Tuning a minibinder against a bacterial cupin

The starting design is a 72-residue minibinder that rests two of its helices, and the loop between them, against a ChrR-like cupin domain-containing protein from Pedobacter ginsenosidimutans. Every structure here is modelled, and every verdict on binding is a prediction drawn from those models rather than a measurement.

The target: MKYQHIKPEDFIWMESEIGIQTARFSDFGVIMSVVRGKKGTTSKSHSHSEGSYIFIVSGKVKIDEFILEPGTAGACRPGAGHYQQTFLEDSEYIVCRSAKDSITLEEV

The starting binder: NILKKIKGMSAEEIKEFLKYIKVDDPEEIKKVLKSAGSPEAAKEIAKFIVQNNEKLNLDALKVIREVIKAAQ

Structure prediction before any mutation:
């Protein structure tokens, strides 16, 4: 069978920042990241050469002045600057981007 | 052959080597992790592979997950 899956209890989580955990999946030219953030965590998003899509699974995430609730879909245009994000609740979202995407490491 | 290249290396030496040689084939990953010398070392190397290669497919991730679980 060509279909496959992995359940959340089997994800490999990495702490990308204090209070933020990420599990990454890559195939078909796509990188999908599952991001979990603890309430009160604030961070800046990375800048990307390719666009990305975001989908809010649970919780409540503030991106700049926008408050995103579950079921909200969003997009970052190619070359857009950084956005500040705050987890207003314990939250989970999905980000999809091209595997060709270059990530600028400006946060360090 | 990656097994020949890492023969006799410590877990730290294997992690240093893997900075320059990205391993993404599930069978090669399994062989590298079995060469680690202990379950704890295998877990460390497995996490390093995930941290340093964002282009792992589900087959590779499942191999890595099994190693991490076995070391708990």
């Amino acid at each position: 069978m060509k279909y496959q899956h992995i359940k959340p209890e089997d994800f490999i989580w990495m702490e990308s920042e204090i209070g933020i955990q990420t599990a990454r999946f890559s195939d078909f030219g796509v990188i999908m990241s599952v991001v979990r953030g603890k309430k009160g965590t604030t961070s800046k998003s990375h800048s990307h050469s390719e666009g990305s899509y975001i989908f809010i699974v649970s919780g409540k995430v503030k991106i700049d002045e926008f408050i995103l609730e579950p079921g909200t879909a969003g997009a970052c245009r190619p070359g857009a600057g950084h956005y500040q994000q705050t987890f207003l609740e314990d939250s989970e979202y999905i980000v999809c981007r091209s595997a060709k995407d270059s990530i600028t490491l400006e946060e360090v | 052959n990656i097994l020949k290249k890492i023969k006799g290396m410590s877990a730290e030496e294997i992690k240093e080597f893997l900075k320059y040689i990205k391993v993404d084939d599930p069978e090669e990953i399994k062989k590298v992790l079995k060469s680690a010398g202990s379950p704890e070392a295998a877990k460390e190397i497995a996490k390093f592979i995930v941290q340093n290669n964002e282009k792992l497919n589900l087959d590779a991730l499942k191999v890595i997950r099994e190693v991490i679980k076995a070391a708990q």

The binder's fourth helix lies against target I12 and M14. Its loop runs along the target strand spanning R24 to D27, with binder L56 pairing backbone to backbone with target S26. Its fifth helix covers target I6, I12 and F25 and makes polar contacts nearby. Each mutant is compared with the working design, the best binder up to that point.

Q: On the fifth helix, binder K62 hydrogen-bonds to the backbone of target H5, while R65 bonds to the backbone of target E9 and forms a salt bridge with target D10. Are K62->A and R65->H likely to make the binder stickier?

A: No, it is predicted to be far less sticky, with no reliable bound position. Alanine has no side-chain donor, and histidine is shorter than arginine and mostly uncharged, so either could break these links.

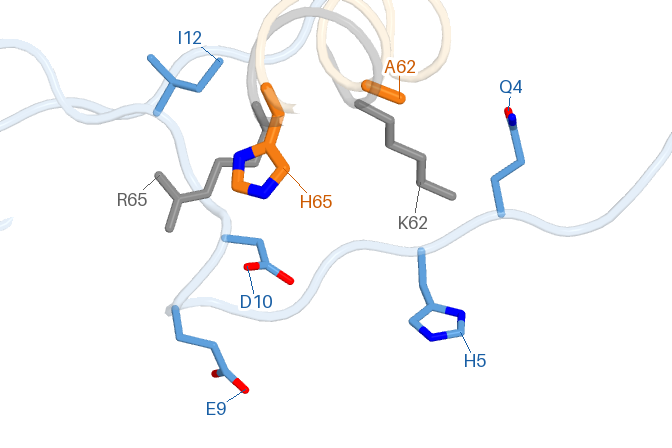
R65->H and K62->A near target H5, E9 and D10, with old side chains gray, new ones orange and target residues blue. In every panel, a dashed line is a polar contact in that particular model; the description keeps to bonds found in a majority of the models.

Q: Binder I64, on the same helix, leans on target I12. A colleague thinks I64->Y, with K62->T at the target H5 contact, binds more poorly. Is that so?

A: Yes, the prediction agrees by a wide margin, and the binder's placement becomes uncertain. Tyrosine may crowd target I12, and threonine probably lacks lysine's reach.

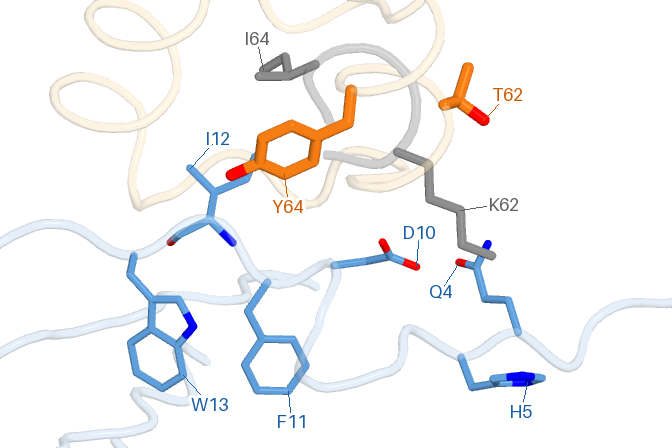
I64->Y and K62->T overlaid on the earlier pose, near target H5, I12 and W13.

Q: In the binder's loop, K55 touches target A99 and bonds to its backbone, as K62 bonds to target H5. Can K55->F with K62->S be regarded as beneficial?

A: No, the pair is predicted to be very detrimental. No trustworthy complex emerges. Losing long, positively charged donors may be the cause, though neither change can be singled out.

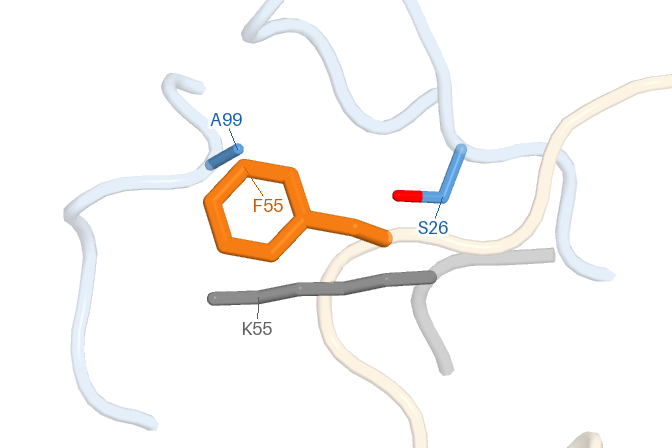
K55->F beside target S26 and A99.

Q: Binder L58, early in the fifth helix, nestles among target Q4, H5, I6 and F25. Up, down or flat: how does L58->S affect binding, together with K62->S at the target H5 contact?

A: Down, in the model, which cannot place the mutant with confidence. A small polar serine would probably leave the greasy target I6 and F25 poorly covered.

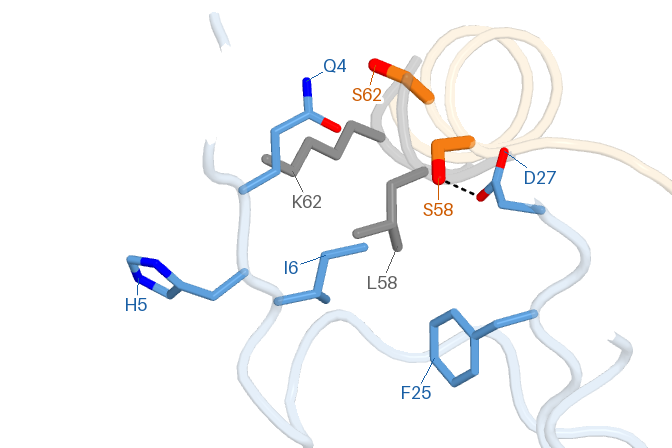
L58->S and K62->S among target Q4, H5, I6 and F25.

Q: Binder I68, late in the fifth helix, only grazes target I12. What would you expect from I68->N?

A: Expect much weaker binding, with no settled arrangement of the two proteins. So faint a contact hardly explains the loss. Asparagine is polar and a poor helix former, so it may disturb the binder itself.

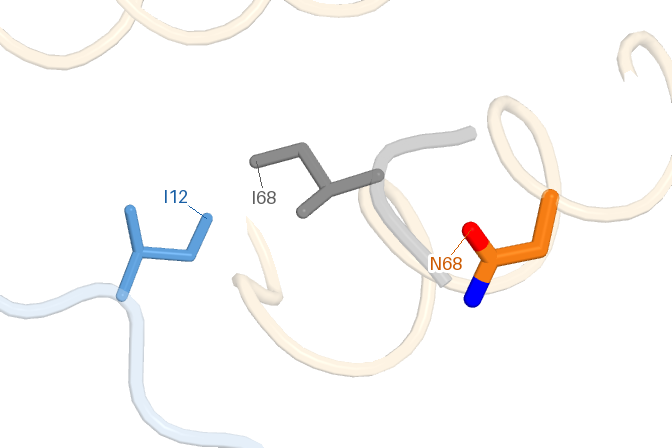
I68->N overlaid on the earlier pose, beside target I12.

Q: Binder K47, on the fourth helix, makes no lasting contact with the target. At your best estimate, does K47->Y strengthen, weaken or preserve binding?

A: It strengthens binding, by the computed estimate. The tyrosine settles against target I12 and M14, where its broad ring probably covers hydrophobic surface better than a flexible, charged lysine can. Y47 joins the working design.

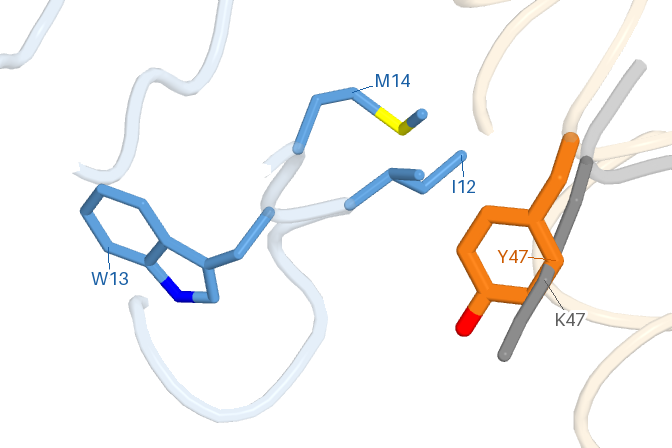
K47->Y beside target I12, W13 and M14.

Q: Binder L58 now touches target Q4, I6 and F25, and L61, a turn along, touches target F25. Are L58->I and L61->I likely to make the binder stickier?

A: Yes, the prediction is stickier. I58 also reaches target H5, and I61 adds target I6 and I12. The binder's loop contacts shift too: N53 and E54 gain backbone hydrogen bonds to target R24 and S26 respectively, and K55 forms a salt bridge with target D27. E54 gives up its packing against target R24 and I31 and its bridge to target R97. Isoleucine branches closer to the backbone, which may seat the helix differently. Both changes are kept.

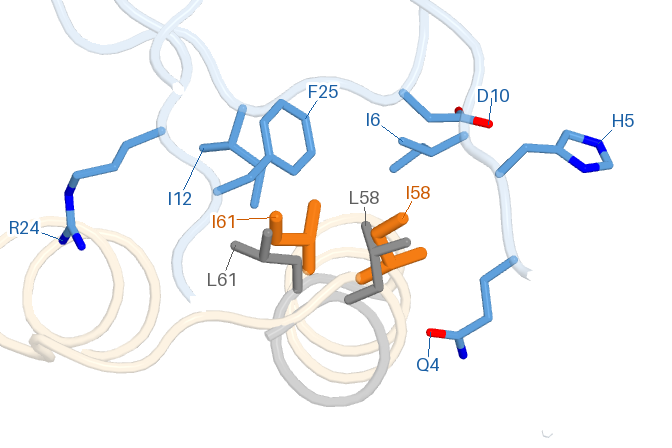
L58->I and L61->I among target H5, I6, I12 and F25.

Q: Binder K55 now pairs with target D27, and I68 rests on target I12. Is my colleague correct that K55->E with I68->V binds more poorly?

A: Yes, far more poorly in the model, which finds no dependable fit. Glutamate could repel target D27, and the smaller valine may fall short of target I12.

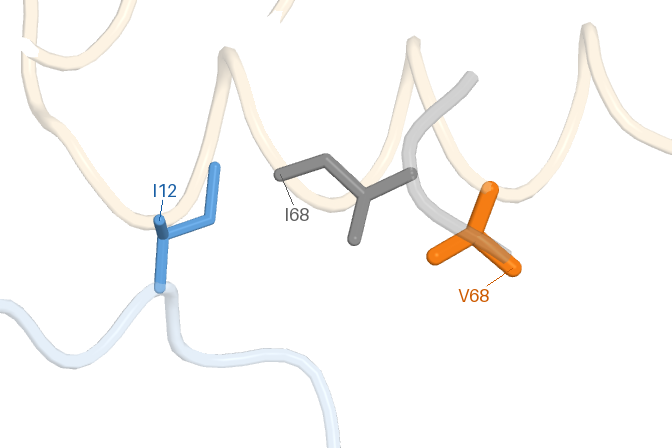
I68->V overlaid on the earlier pose, beside target I12.

Q: Binder Y47 covers target I12 and M14, and I64 also meets target I12. Would Y47->A with I64->L count as beneficial?

A: No, the computed effect is strongly detrimental. A47 loses steady contact, and L64 only skims target I12. Backbone bonds from binder V50 and N53 to target R24 disappear, as does the bridge to target D27, while binder E54 regains its earlier contacts. Thinner hydrophobic cover is the likely cause.

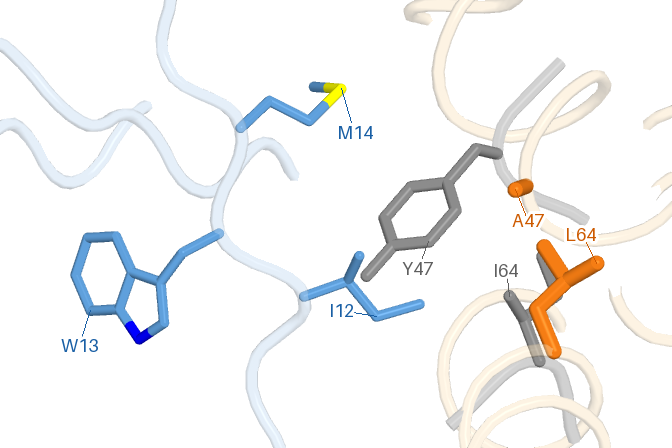
Y47->A and I64->L beside target I12, W13 and M14.

Q: Binder I58 fits among target Q4, H5, I6 and F25. Does I58->Y send binding up, send it down or leave it flat?

A: Sharply down, by prediction, leaving no convincing bound structure. Tyrosine suits binder position 47, but this niche may be too tight for a large, rigid ring.

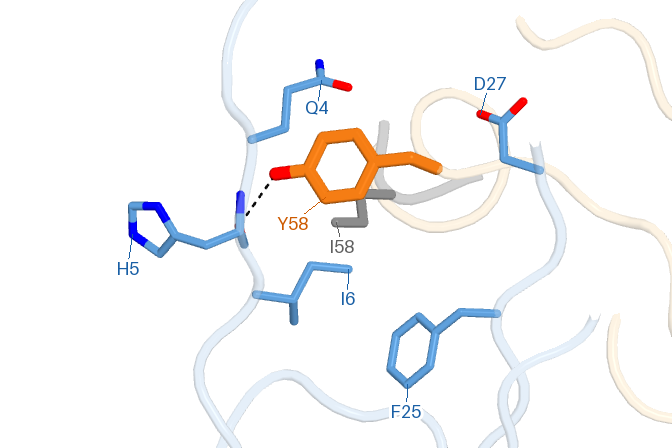
I58->Y among target Q4, H5, I6 and F25.

Q: Binder I64 and I68 both press on target I12. What should we expect from I64->V with I68->K?

A: Expect far weaker binding, with the binder's position left unresolved. Trimming one side chain and putting a charge on the other probably spoils the nonpolar surface facing target I12.

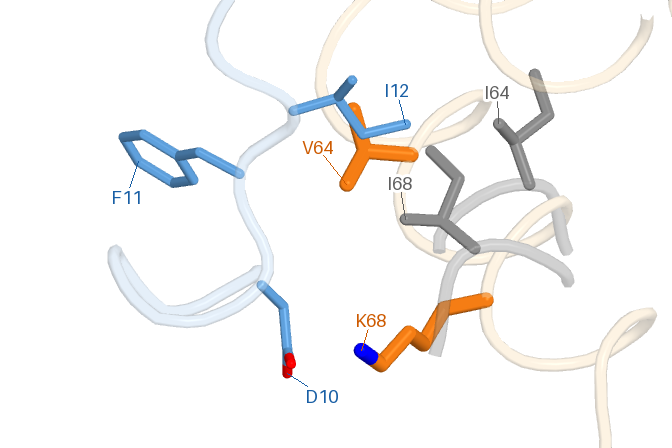
I64->V and I68->K overlaid on the earlier pose, near target D10, F11 and I12.

Q: Binder loop residue N53 makes a backbone hydrogen bond to target R24, while K62 bonds to target H5 and lies against target I6. Does N53->W with K62->N strengthen, weaken or preserve binding?

A: It greatly weakens predicted binding. W53 keeps the backbone bond, but N62 loses the bond to target H5 and only brushes target I6. New contacts from binder L56 to target R24 and binder N57 to target D27 do not compensate. The shortened side chain at 62 is a plausible cause, though tryptophan may contribute.

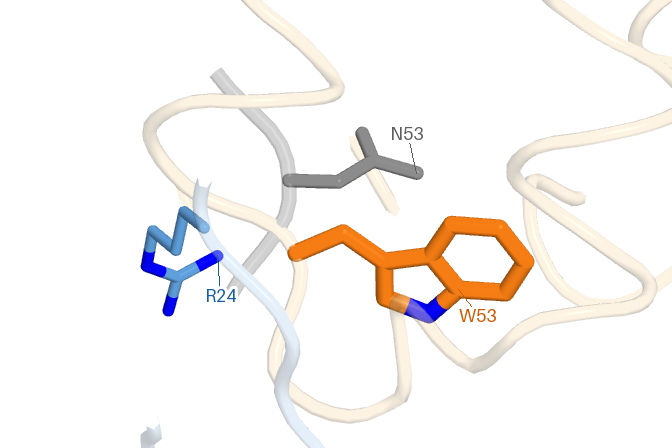
N53->W beside target R24.

Q: Is N53->H alone, at that same backbone link to target R24, likely to make the binder stickier?

A: No, it is modelled as much less sticky, without a clear docking position. The contacts do not explain why. Asparagine readily adopts unusual backbone angles, so it may support a loop shape that histidine and tryptophan favor less.

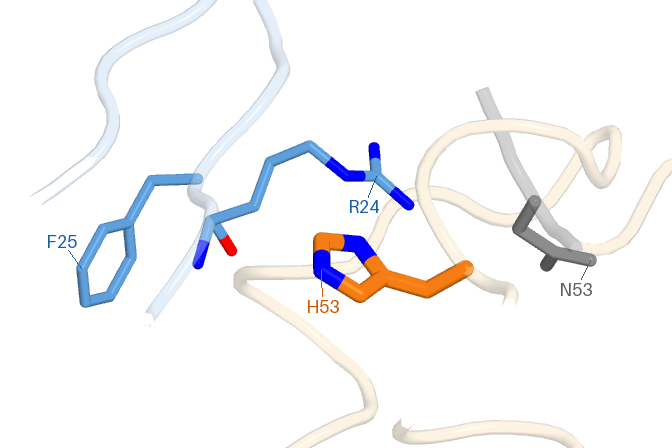
N53->H overlaid on the earlier pose, near target R24 and F25.

Q: Binder K69, near the end of the fifth helix, pairs with target D10 in the starting design but has no steady partner in the working design. My colleague expects K69->A to bind more poorly. Do you agree?

A: Yes, predicted binding is weaker. Alanine has no steady partner either, so direct contacts offer no explanation. A longer-range attraction to the acidic target D10 may be lost.

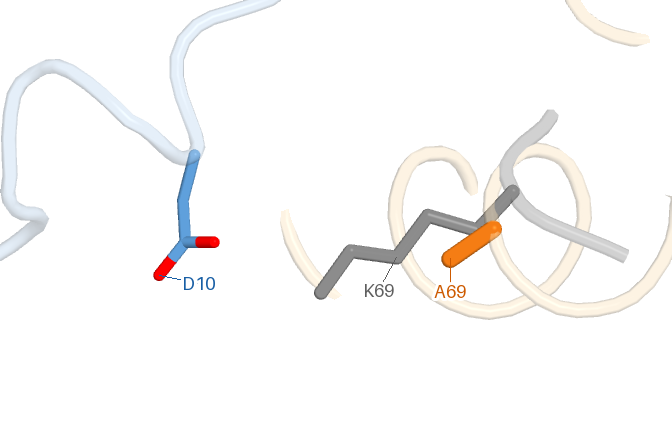
K69->A near target D10.

Q: Binder N57, at the end of the loop, touches target D27, and I61 meets target I6, I12 and F25. Can N57->I with I61->L be considered beneficial?

A: Yes, the pair is predicted to be beneficial. I57 still touches target D27, and the restored L61 keeps target I12 and F25 but lets go of I6. Binder L56 now lies against target R24, and binder I58 and D59 gain backbone hydrogen bonds to target Q4. The junction of loop and helix may sit more snugly, though neither change is tested alone. Both enter the working design.

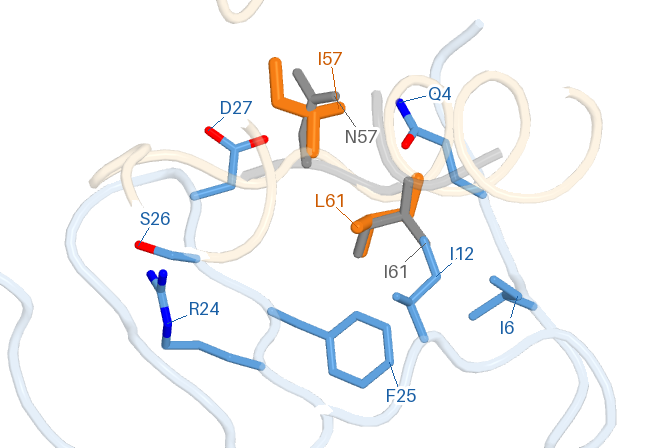
I61->L and N57->I near target Q4, I12, F25 and D27.

Q: Binder E54, in the loop, makes backbone hydrogen bonds to target R24 and S26. Up, down or flat for E54->I?

A: Far down, in the prediction, and no firm binding geometry remains. Isoleucine's branching restricts the backbone, which may pull the loop out of line with the target strand.

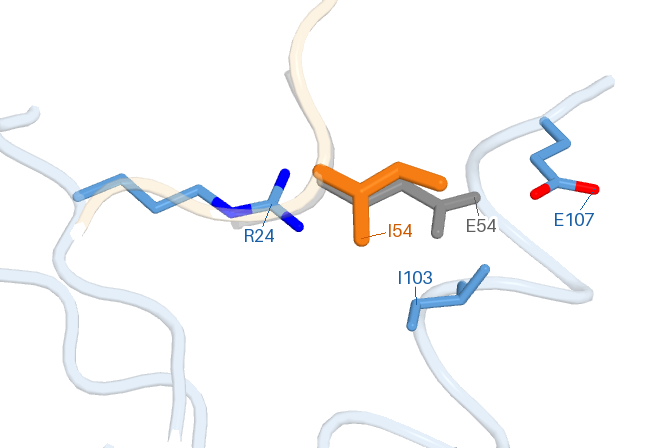
E54->I near target R24, I103 and E107.

Q: With binder E54 bonded to target R24 and S26, and I57 against target D27, what would you expect from E54->D plus I57->L?

A: Expect much weaker binding. D54 makes only glancing contact with target S26, D27, A99 and K100, while L57 touches target D27 and F28. Backbone bonds appear from binder Q51 to target R24 and binder N53 to target S26, and binder L56 leaves target R24. Even these conservative changes seem to shift the loop along the strand.

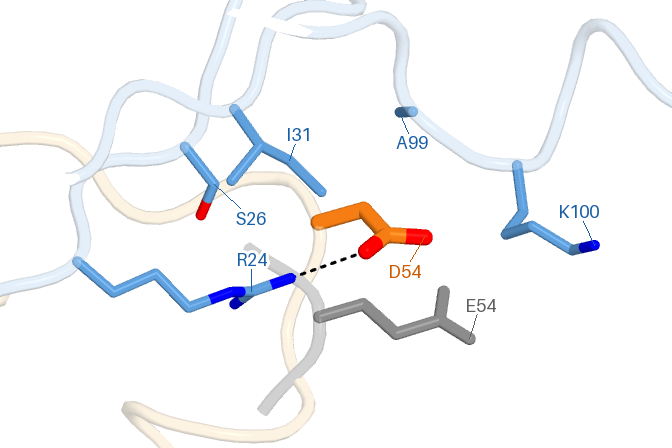
E54->D near target R24, S26, A99 and K100.

Q: Binder K55 now only brushes target S26 and D27. What is your best estimate for K55->N: does it strengthen, weaken or preserve binding?

A: It weakens binding, by the modelled estimate. N55 lightly touches target S26, D27 and F28, while binder L56 and I57 lose their packing against target R24 and D27 respectively. Lysine's positive charge may help hold the loop near target D27 even without a steady salt bridge.

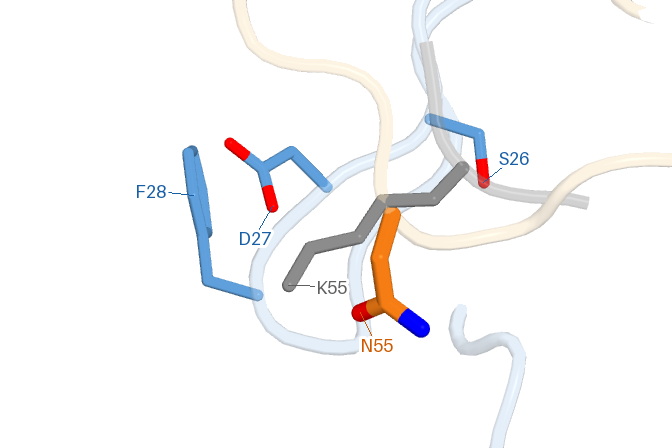
K55->N beside target S26, D27 and F28.

The best design overall carries K47->Y, N57->I and L58->I, with position 61 back at its original leucine. It is predicted to bind far better than the start, and its interface is modelled with confidence.

The final binder: NILKKIKGMSAEEIKEFLKYIKVDDPEEIKKVLKSAGSPEAAKEIAYFIVQNNEKLIIDALKVIREVIKAAQ

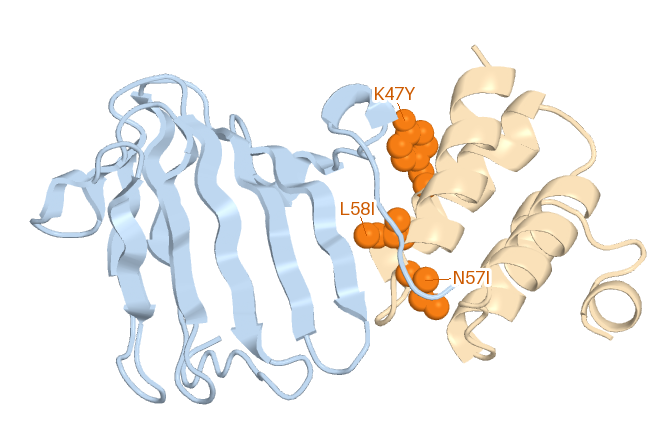
The whole final complex, with the target pale blue, the binder pale orange and the side chains that differ from the start as orange spheres.

The predictions favor a binder that covers this target's hydrophobic surface with well-fitted side chains. That means tyrosine at 47 alongside V50 over target I12 and M14, isoleucines at 64 and 68 against target I12, and medium-sized aliphatic residues at 58 and 61 by target F25. Long, positively charged side chains appear to suit the rim, with K62 reaching the backbone of target H5, R65 pairing with target D10 and K69 retained nearby, although 62 and 65 are only ever changed in pairs with another position.

They also favor a loop whose backbone bonds to target R24 and S26, with N53, E54, K55 and L56 preserved and I57 against target D27. The changes to avoid are a bulky ring at 58, polar or smaller residues facing target I12, loss of the positive charges, and substitutions at 53 to 55, where the side chain seems to matter even when it makes little contact itself.